# Side-chain changes in a minibinder against a phage tail assembly protein

The target was a phage tail assembly protein from Gammaproteobacteria.

Target sequence: MENKVITLDTPIQRGETTITDVQLRKPKAGEMRGLNMADVLQMDVNALTKLLPRITTPILTEAEIGNMDPADFVQLGSEVSGFLMTKKMGYLAA

Starting binder sequence: SNKEKLSAEEIRRLLAQGAALAIKLLIQQARSKGKKLTLEELRAEAKYYMRRFAKKVVKKYADPEDVDEYVKIADDAVDALLN

Computed backbone of the complex, before any changes:
Amino acid sequence: MENKVITLDTPIQRGETTITDVQLRKPKAGEMRGLNMADVLQMDVNALTKLLPRITTPILTEAEIGNMDPADFVQLGSEVSGFLMTKKMGYLAA
Amino acid sequence: SNKEKLSAEEIRRLLAQGAALAIKLLIQQARSKGKKLTLEELRAEAKYYMRRFAKKVVKKYADPEDVDEYVKIADDAVDALLN
Repeated sequence: MENKVITLDTPIQRGETTITDVQLRKPKAGEMRGLNMADVLQMDVNALTKLLPRITTPILTEAEIGNMDPADFVQLGSEVSGFLMTKKMGYLAA
Repeated sequence: SNKEKLSAEEIRRLLAQGAALAIKLLIQQARSKGKKLTLEELRAEAKYYMRRFAKKVVKKYADPEDVDEYVKIADDAVDALLN
């Protein structure tokens, strides 16, 4: 399954590691547990902050997400919204 | 197709939703740092980040020649939410 790769404008520092690229995948049903689908589709900040750690590689923490560059956060949110708005993607193959 | 293009309507929707997200995130980040933003500061910061987001959207989903148009739409989306 293909992932989207997002290059951060402002890399995240994690000790000696610098996270520049984040792979983002479509959420599975289990990864949506405890989250309101409508909030995610409307790009609610709190919902996205809880979802993104579950679907990013490397796994981003909520603290890192809360402190990230807003343009990068909005980009991640827009890509998640795109994954979920495709009505043909669920159980239908193209 | 290695580059998916979005319609103008889809891009406008992303910019409107993105503006709301950016504004809310900026407020939350300011609160976590004990910083208070005036409306003028919030508008300026939101426009700064949304212009960068608009450029990212154009690079990925639109023709480069449309960048100035979408940057203006992003600016207007911020203004619409803060007026």

All structures and binding effects described here were predicted by computation, and none was measured in a laboratory.

1. The first step put methionine in place of Lys24 and phenylalanine in place of Leu25, both in the binder's first helix. The design ranked far better than the start and became the current lead. Leu25 had rested on the target's Pro70 and Phe73, and the larger ring kept these while reaching Val45, Gly66 and Met68. Met24 only grazed the target's Val45, against which the lysine had packed. Fuller coverage of this nonpolar patch by Phe25 was the likelier source of the gain, although the changes were not separated.

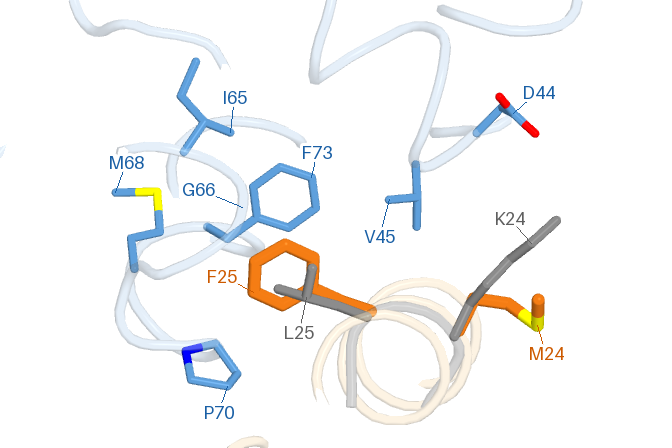
Phenylalanine in place of Leu25 and methionine in place of Lys24 near the target's Val45, Pro70 and Phe73, with old side chains gray, new ones orange and target residues blue. The close-ups each come from a single predicted structure, whose polar contacts are dashed; some don't hold up in repeat predictions, and the text doesn't count them.

2. With glutamate in place of Gln28 in the first helix and proline in place of Tyr49 in the second, the binder ranked worse than the current lead. Glu28 still lay against the target's Val45, now placing a charge beside a nonpolar group. Pro49 kept the target's Pro70 and Ala71 but lost Asp69. Hydrogen bonds from the binder's Lys56 and Tyr61 also disappeared, perhaps because proline disturbed their helix.

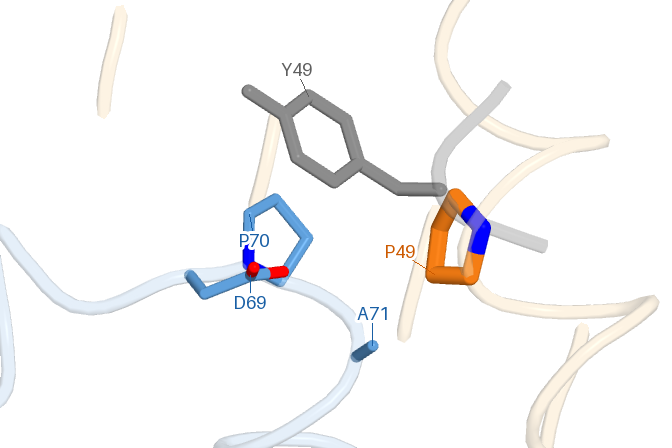
Proline in place of Tyr49, with the target's Asp69, Pro70 and Ala71.

3. Glutamine in place of Leu21 in the first helix, together with methionine in place of Lys56 in the second, ranked far worse. Leu21 had sat among the target's Met43, Val45, Leu48, Phe73 and Val74, and the polar glutamine lost Val45 and Leu48. Met56 still packed against the target but could not reproduce the lysine's salt bridges to Asp9 and Asp72, or its hydrogen bonds to Gln75 and the Thr7 backbone. Either mismatch could have been costly.

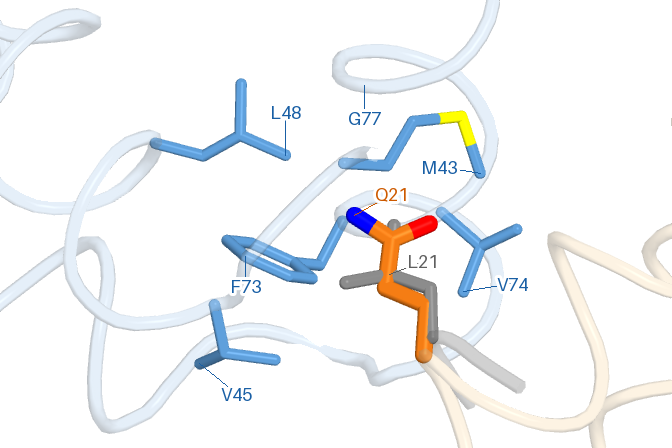
Glutamine in place of Leu21, with the target's Met43, Val45, Leu48, Phe73 and Val74.

4. The next step placed valine in place of Gln17 and methionine in place of Phe25, both in the first helix, and ranked far worse. Val17 packed on the target's Met43 as glutamine had. Met25 retained the target's Gly66, Pro70 and Phe73 but gave up Val45 and Met68, which suggested that a flexible chain covered this patch less well than a broad ring.

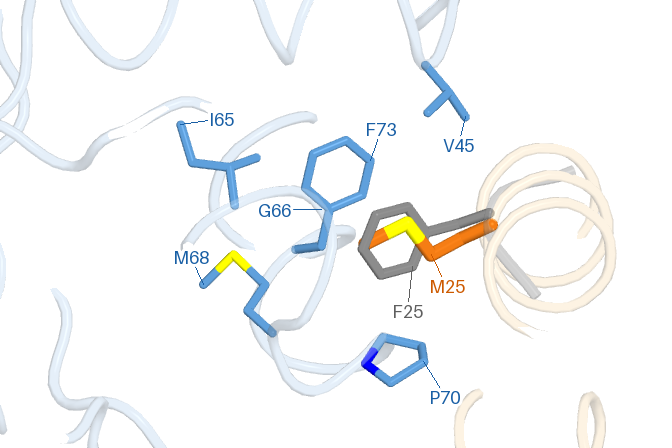
Methionine in place of Phe25, with the target's Val45, Gly66, Met68, Pro70 and Phe73.

5. Methionine in place of Gln29 in the first helix and glutamate in place of Tyr49 in the second gave a far worse ranking. Gln29 had hydrogen-bonded to the target backbone at Gly66 and Met68, whereas methionine merely leaned on Asn67 and Pro70. Glu49 gained a hydrogen bond to the backbone of the target's Ala71 but brought its negative charge close to Asp69. Lost bonding and charge repulsion were both plausible causes.

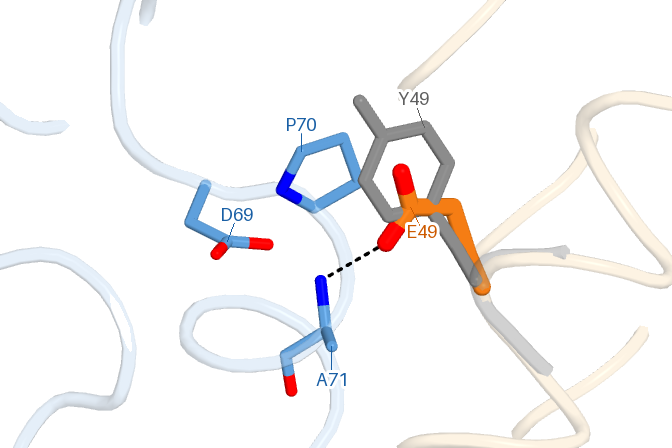
Glutamate in place of Tyr49, with the target's Asp69, Pro70 and Ala71.

6. A design with glutamate in place of Gln17 and valine in place of Arg52 ranked far worse. From the second helix, Arg52 had formed salt bridges with the target's Asp9 and Asp69, while the short, uncharged valine touched only Ala71. Glu17 also loosened the contact with the target's Met43. Leaving the aspartates without the arginine's positive charge probably accounted for part of the decline.

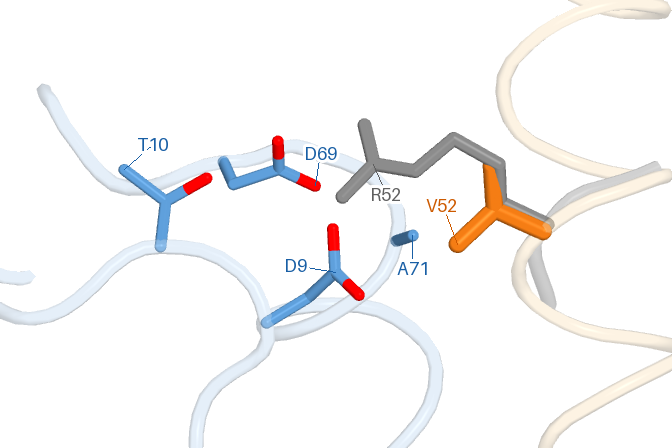
Valine in place of Arg52, with the target's Asp9, Asp69 and Ala71.

7. Methionine in place of Leu14 in the first helix was combined with tryptophan in place of Tyr49, and the result ranked far worse. Leu14 had only brushed the target's Ser78, and Tyr49 had lain across Asp69, Pro70 and Ala71. No reliable binding arrangement was predicted for the variant, so contacts could not explain the outcome.

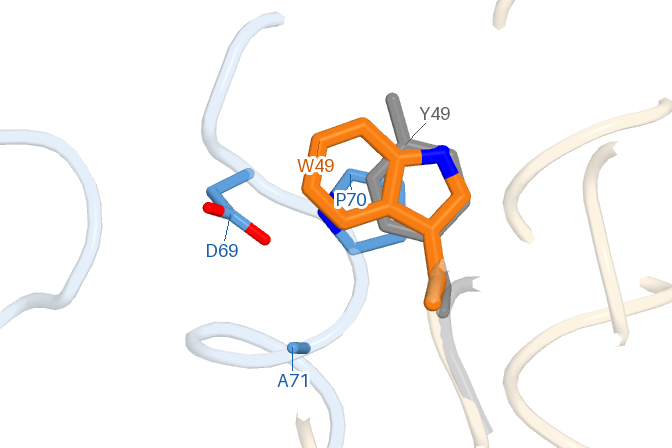
Tryptophan in place of Tyr49, with the target's Asp69, Pro70 and Ala71.

8. In the second helix, glutamine in place of Arg52 and arginine in place of Lys56 ranked far worse than the current lead. Neutral Gln52 lost the salt bridges to the target's Asp9 and Asp69. Arg56 paired with the target's Asp72 but lost the lysine's links to Thr7, Asp9 and Gln75, and the binder's Tyr61 no longer engaged the target's Glu79. Keeping a positive charge at position 56 was thus not enough to preserve the network.

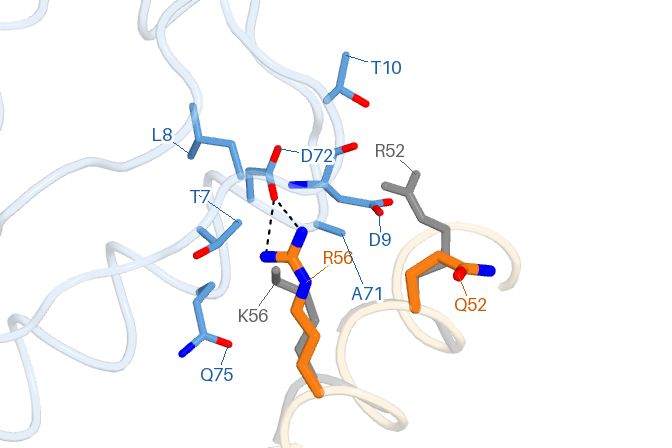
Glutamine in place of Arg52 and arginine in place of Lys56, with the target's Thr7, Asp9, Asp72 and Gln75.

9. Arginine in place of Met24 and phenylalanine in place of Phe25's helical neighbor Gln28 ranked better, and both changes passed into the current lead. Where methionine had hardly met the target's Val45, the long arginine donated hydrogen bonds to the backbone of Gln42 and Met43. Phe28 kept the contact with the target's Val45 and added Gly66, extending the aromatic surface of the first helix. Either change may have helped, despite the binder's Tyr49 losing its packing on the target's Asp69.

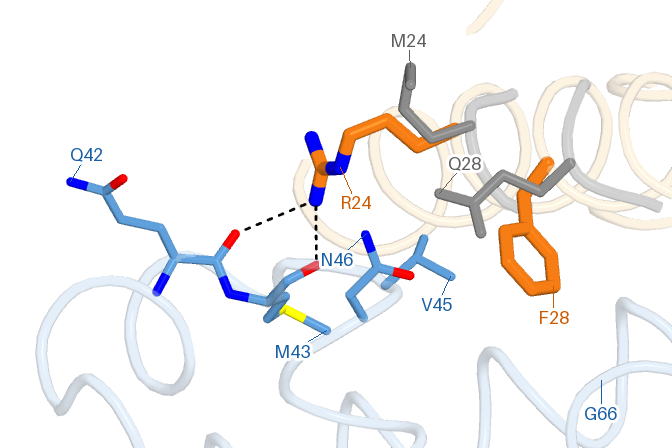
Arginine in place of Met24 and phenylalanine in place of Gln28, with the target's Gln42, Met43, Val45 and Gly66.

10. Glutamate in place of Gly18 and valine in place of Ala22, both in the first helix, left the binder ranking far worse. The original small residues had each lightly touched the target's Val74. The variant could not be placed on the target with confidence, so the cause remained uncertain, but larger side chains may have prevented the helix from approaching closely.

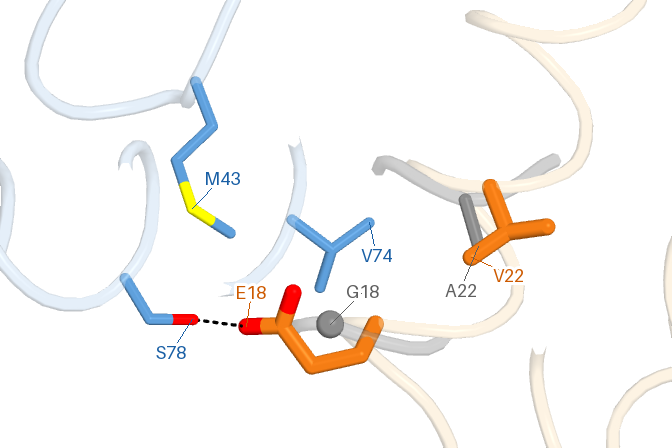
Glutamate in place of Gly18 and valine in place of Ala22, with the target's Met43, Val74 and Ser78.

11. With phenylalanine in place of Glu10 and valine in place of Leu21, the design ranked worse. Glu10, early in the first helix, had scarcely touched the target's Lys87, and Phe10 found no lasting partner. Val21 remained nonpolar but fell short of the target's Leu48, as glutamine had in step 3. The binder's Arg24 also lost its bond to the target's Met43 backbone, and new contacts elsewhere apparently did not compensate.

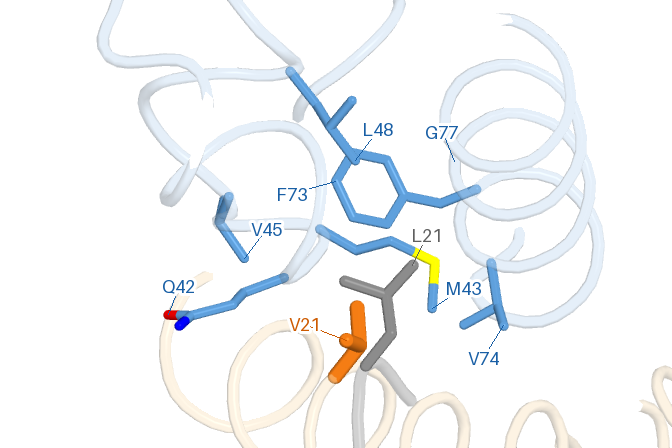
Valine in place of Leu21, with the target's Met43, Leu48, Phe73 and Val74.

12. A further step in the first helix, valine in place of Leu14 and phenylalanine in place of Leu26, ranked worse. Position 14 stayed in marginal contact with the target's Ser78. Leu26 had packed against the target's Pro70, which Phe26 only skimmed, so the larger ring may have fitted this site less well.

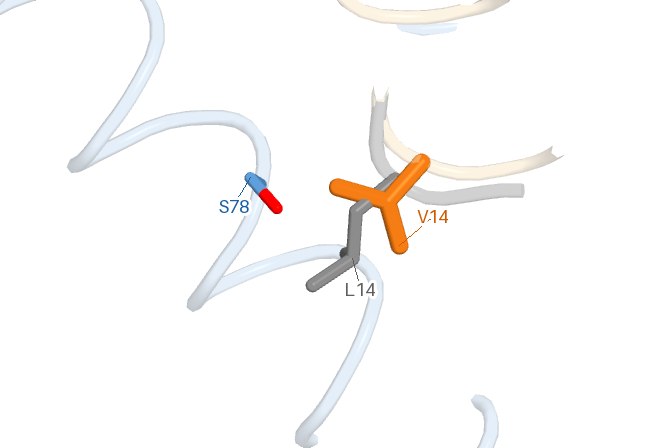
Valine in place of Leu14, with the target's Ser78.

13. Aspartate in place of Glu4, in a loop near the binder's amino terminus, and tyrosine in place of Arg52 produced a far worse ranking. The shorter Asp4 lost the salt bridge to the target's Lys4. Tyr52 barely reached the target's Asp9 and Ala71 and, like valine and glutamine before it, offered no charge to Asp9 or Asp69. The binder's Tyr61 again disengaged from the target's Glu79.

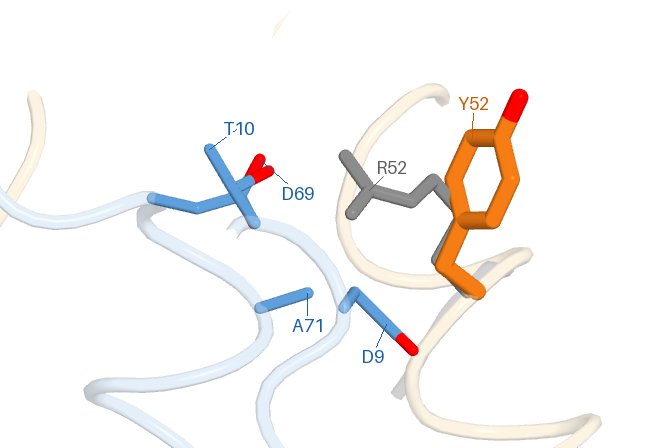
Tyrosine in place of Arg52, with the target's Asp9, Asp69 and Ala71.

14. Aspartate in place of Glu4, now with tyrosine in place of Arg13 in the first helix, ranked about level with the current lead, which was retained. Neither residue at position 13 made steady contact with the target. The salt bridge to the target's Lys4 was again lost, this time with no evident penalty, pointing to the removal of Arg52 as the main cause of the decline in step 13.

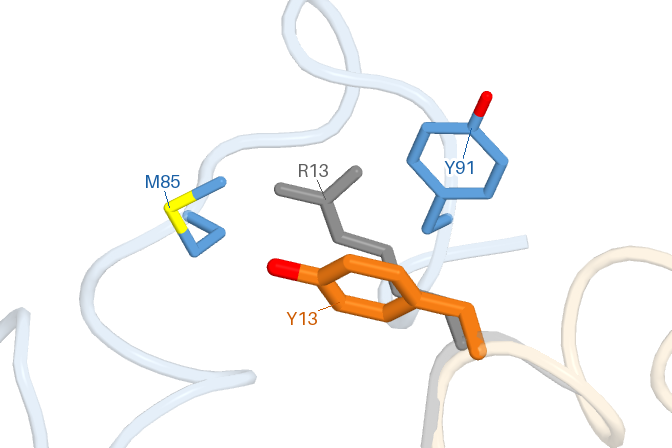
Tyrosine in place of Arg13, with the target's Met85 and Tyr91.

15. The binder carrying serine in place of Leu26 and tryptophan in place of Phe53 ranked far worse. The small, polar Ser26 lost the packing on the target's Pro70. In the second helix, Trp53 covered the target's Val74, Gln75 and Ser78 as phenylalanine had. The contacts therefore implicated position 26 more clearly, without excluding a cost from the bulkier ring.

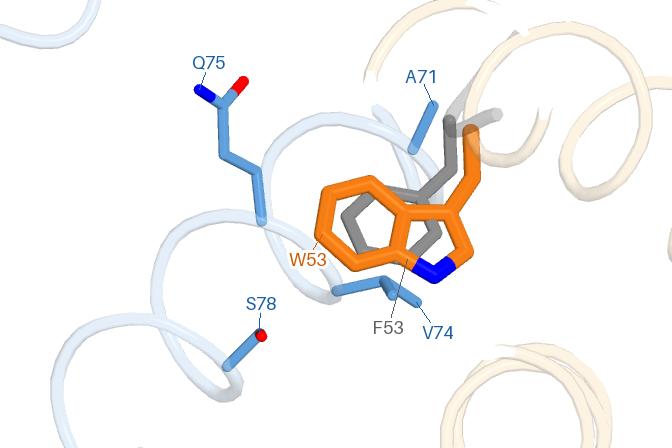
Tryptophan in place of Phe53, with the target's Val74, Gln75 and Ser78.

16. Tryptophan in place of Phe53, paired with proline in place of Tyr61 in the same helix, ranked worse. Trp53 kept its packing and added a hydrogen bond to the target's Gln75, but the binder's Lys56 lost its own hold on that residue. Pro61 abandoned the tyrosine's hydrogen bonds to the target's Lys4 and Glu79. Both changes thus plausibly weakened the polar network.

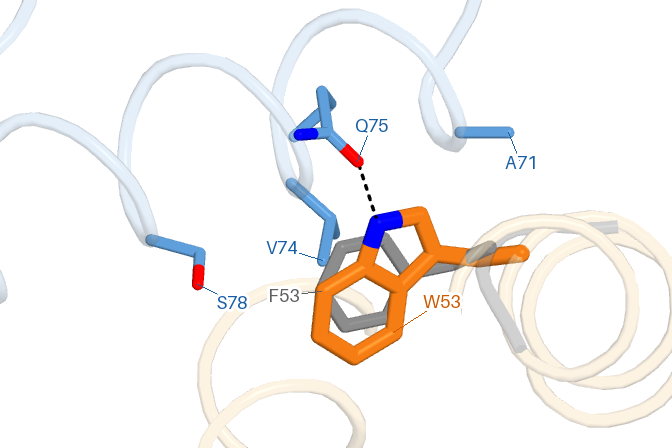
Tryptophan in place of Phe53, with the target's Ala71, Val74, Gln75 and Ser78.

17. Tryptophan in place of Tyr49 and arginine in place of Lys56 together ranked far worse. Trp49 spread from the target's Pro70 onto Asp69 and Ala71, while the binder's Arg52 lost its salt bridge to Asp69. Arg56 paired with the target's Asp9 and Asp72 but, as in step 8, lacked the hydrogen bonds to Thr7 and Gln75. Lysine's compact amino group seemed to suit this site better, though the tryptophan may have shared responsibility.

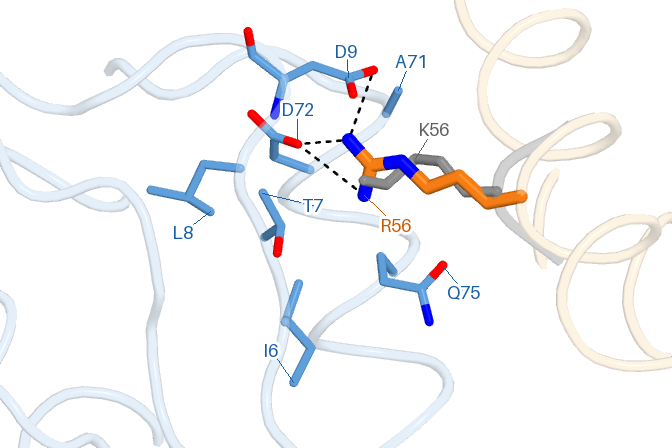
Arginine in place of Lys56, with the target's Thr7, Asp9, Asp72 and Gln75.

18. Tyrosine in place of both Phe25 and Phe28 left the ranking essentially unchanged, and the current lead stood. Tyr25 kept the ring's packing and added hydrogen bonds to the target backbone at Ile65, Gly66 and Met68. Tyr28 held the target's Val45 but lost Gly66. The effects may have cancelled, or the new bonds may only have repaid the cost of taking a hydroxyl out of water.

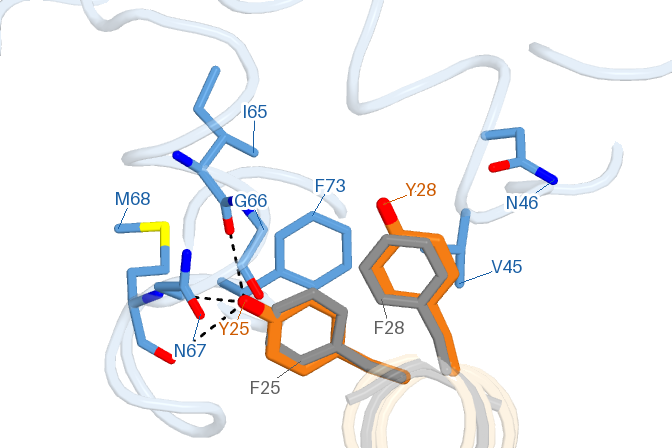
Tyrosine in place of Phe25 and Phe28, with the target's Val45, Ile65, Gly66, Met68 and Phe73.

The best design overall came from step 9 and ranked far better than the start, with a confidently predicted interface. It carried arginine in place of Lys24, phenylalanine in place of Leu25 and phenylalanine in place of Gln28.

Final binder sequence: SNKEKLSAEEIRRLLAQGAALAIRFLIFQARSKGKKLTLEELRAEAKYYMRRFAKKVVKKYADPEDVDEYVKIADDAVDALLN

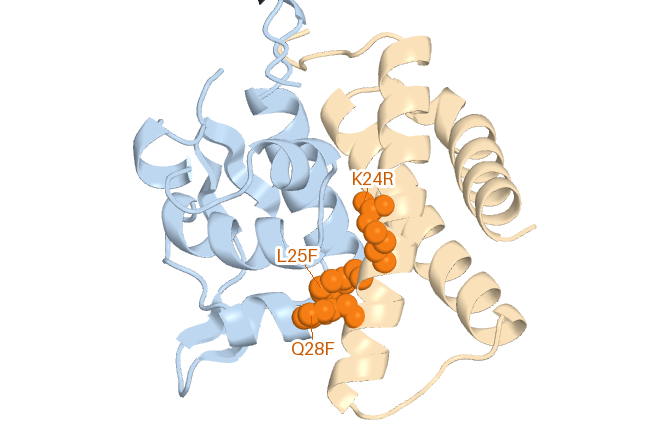
The final complex, with the target pale blue, the binder pale orange and the side chains that differ from the start as orange spheres.

Although paired changes left most individual assignments tentative, the predictions favored a largely nonpolar first helix against the target's Met43, Val45, Leu48, Pro70, Phe73 and Val74. This meant leucine at binder positions 21 and 26, aromatic rings at 25 and 28, and probably small residues at 18 and 22. Beside these, they favored hydrogen-bond donors to the target backbone, supplied by Arg24 and Gln29.

On the second helix, the predictions favored Arg52 and Lys56 facing the target's acidic Asp9, Asp69 and Asp72, supported by Tyr49 on the target's Pro70, Phe53 on Val74 and Tyr61 at Glu79. Binder positions 4 and 13 appeared tolerant. The changes to avoid, by these predictions, were removing the charge at 52 or 56, placing an acid near the target's Asp69, introducing proline into the second helix, and shortening or making polar the leucines at 21 and 26. Greater bulk was no general remedy, since every design with tryptophan at 49 or 53, or arginine at 56, ranked worse than the current lead.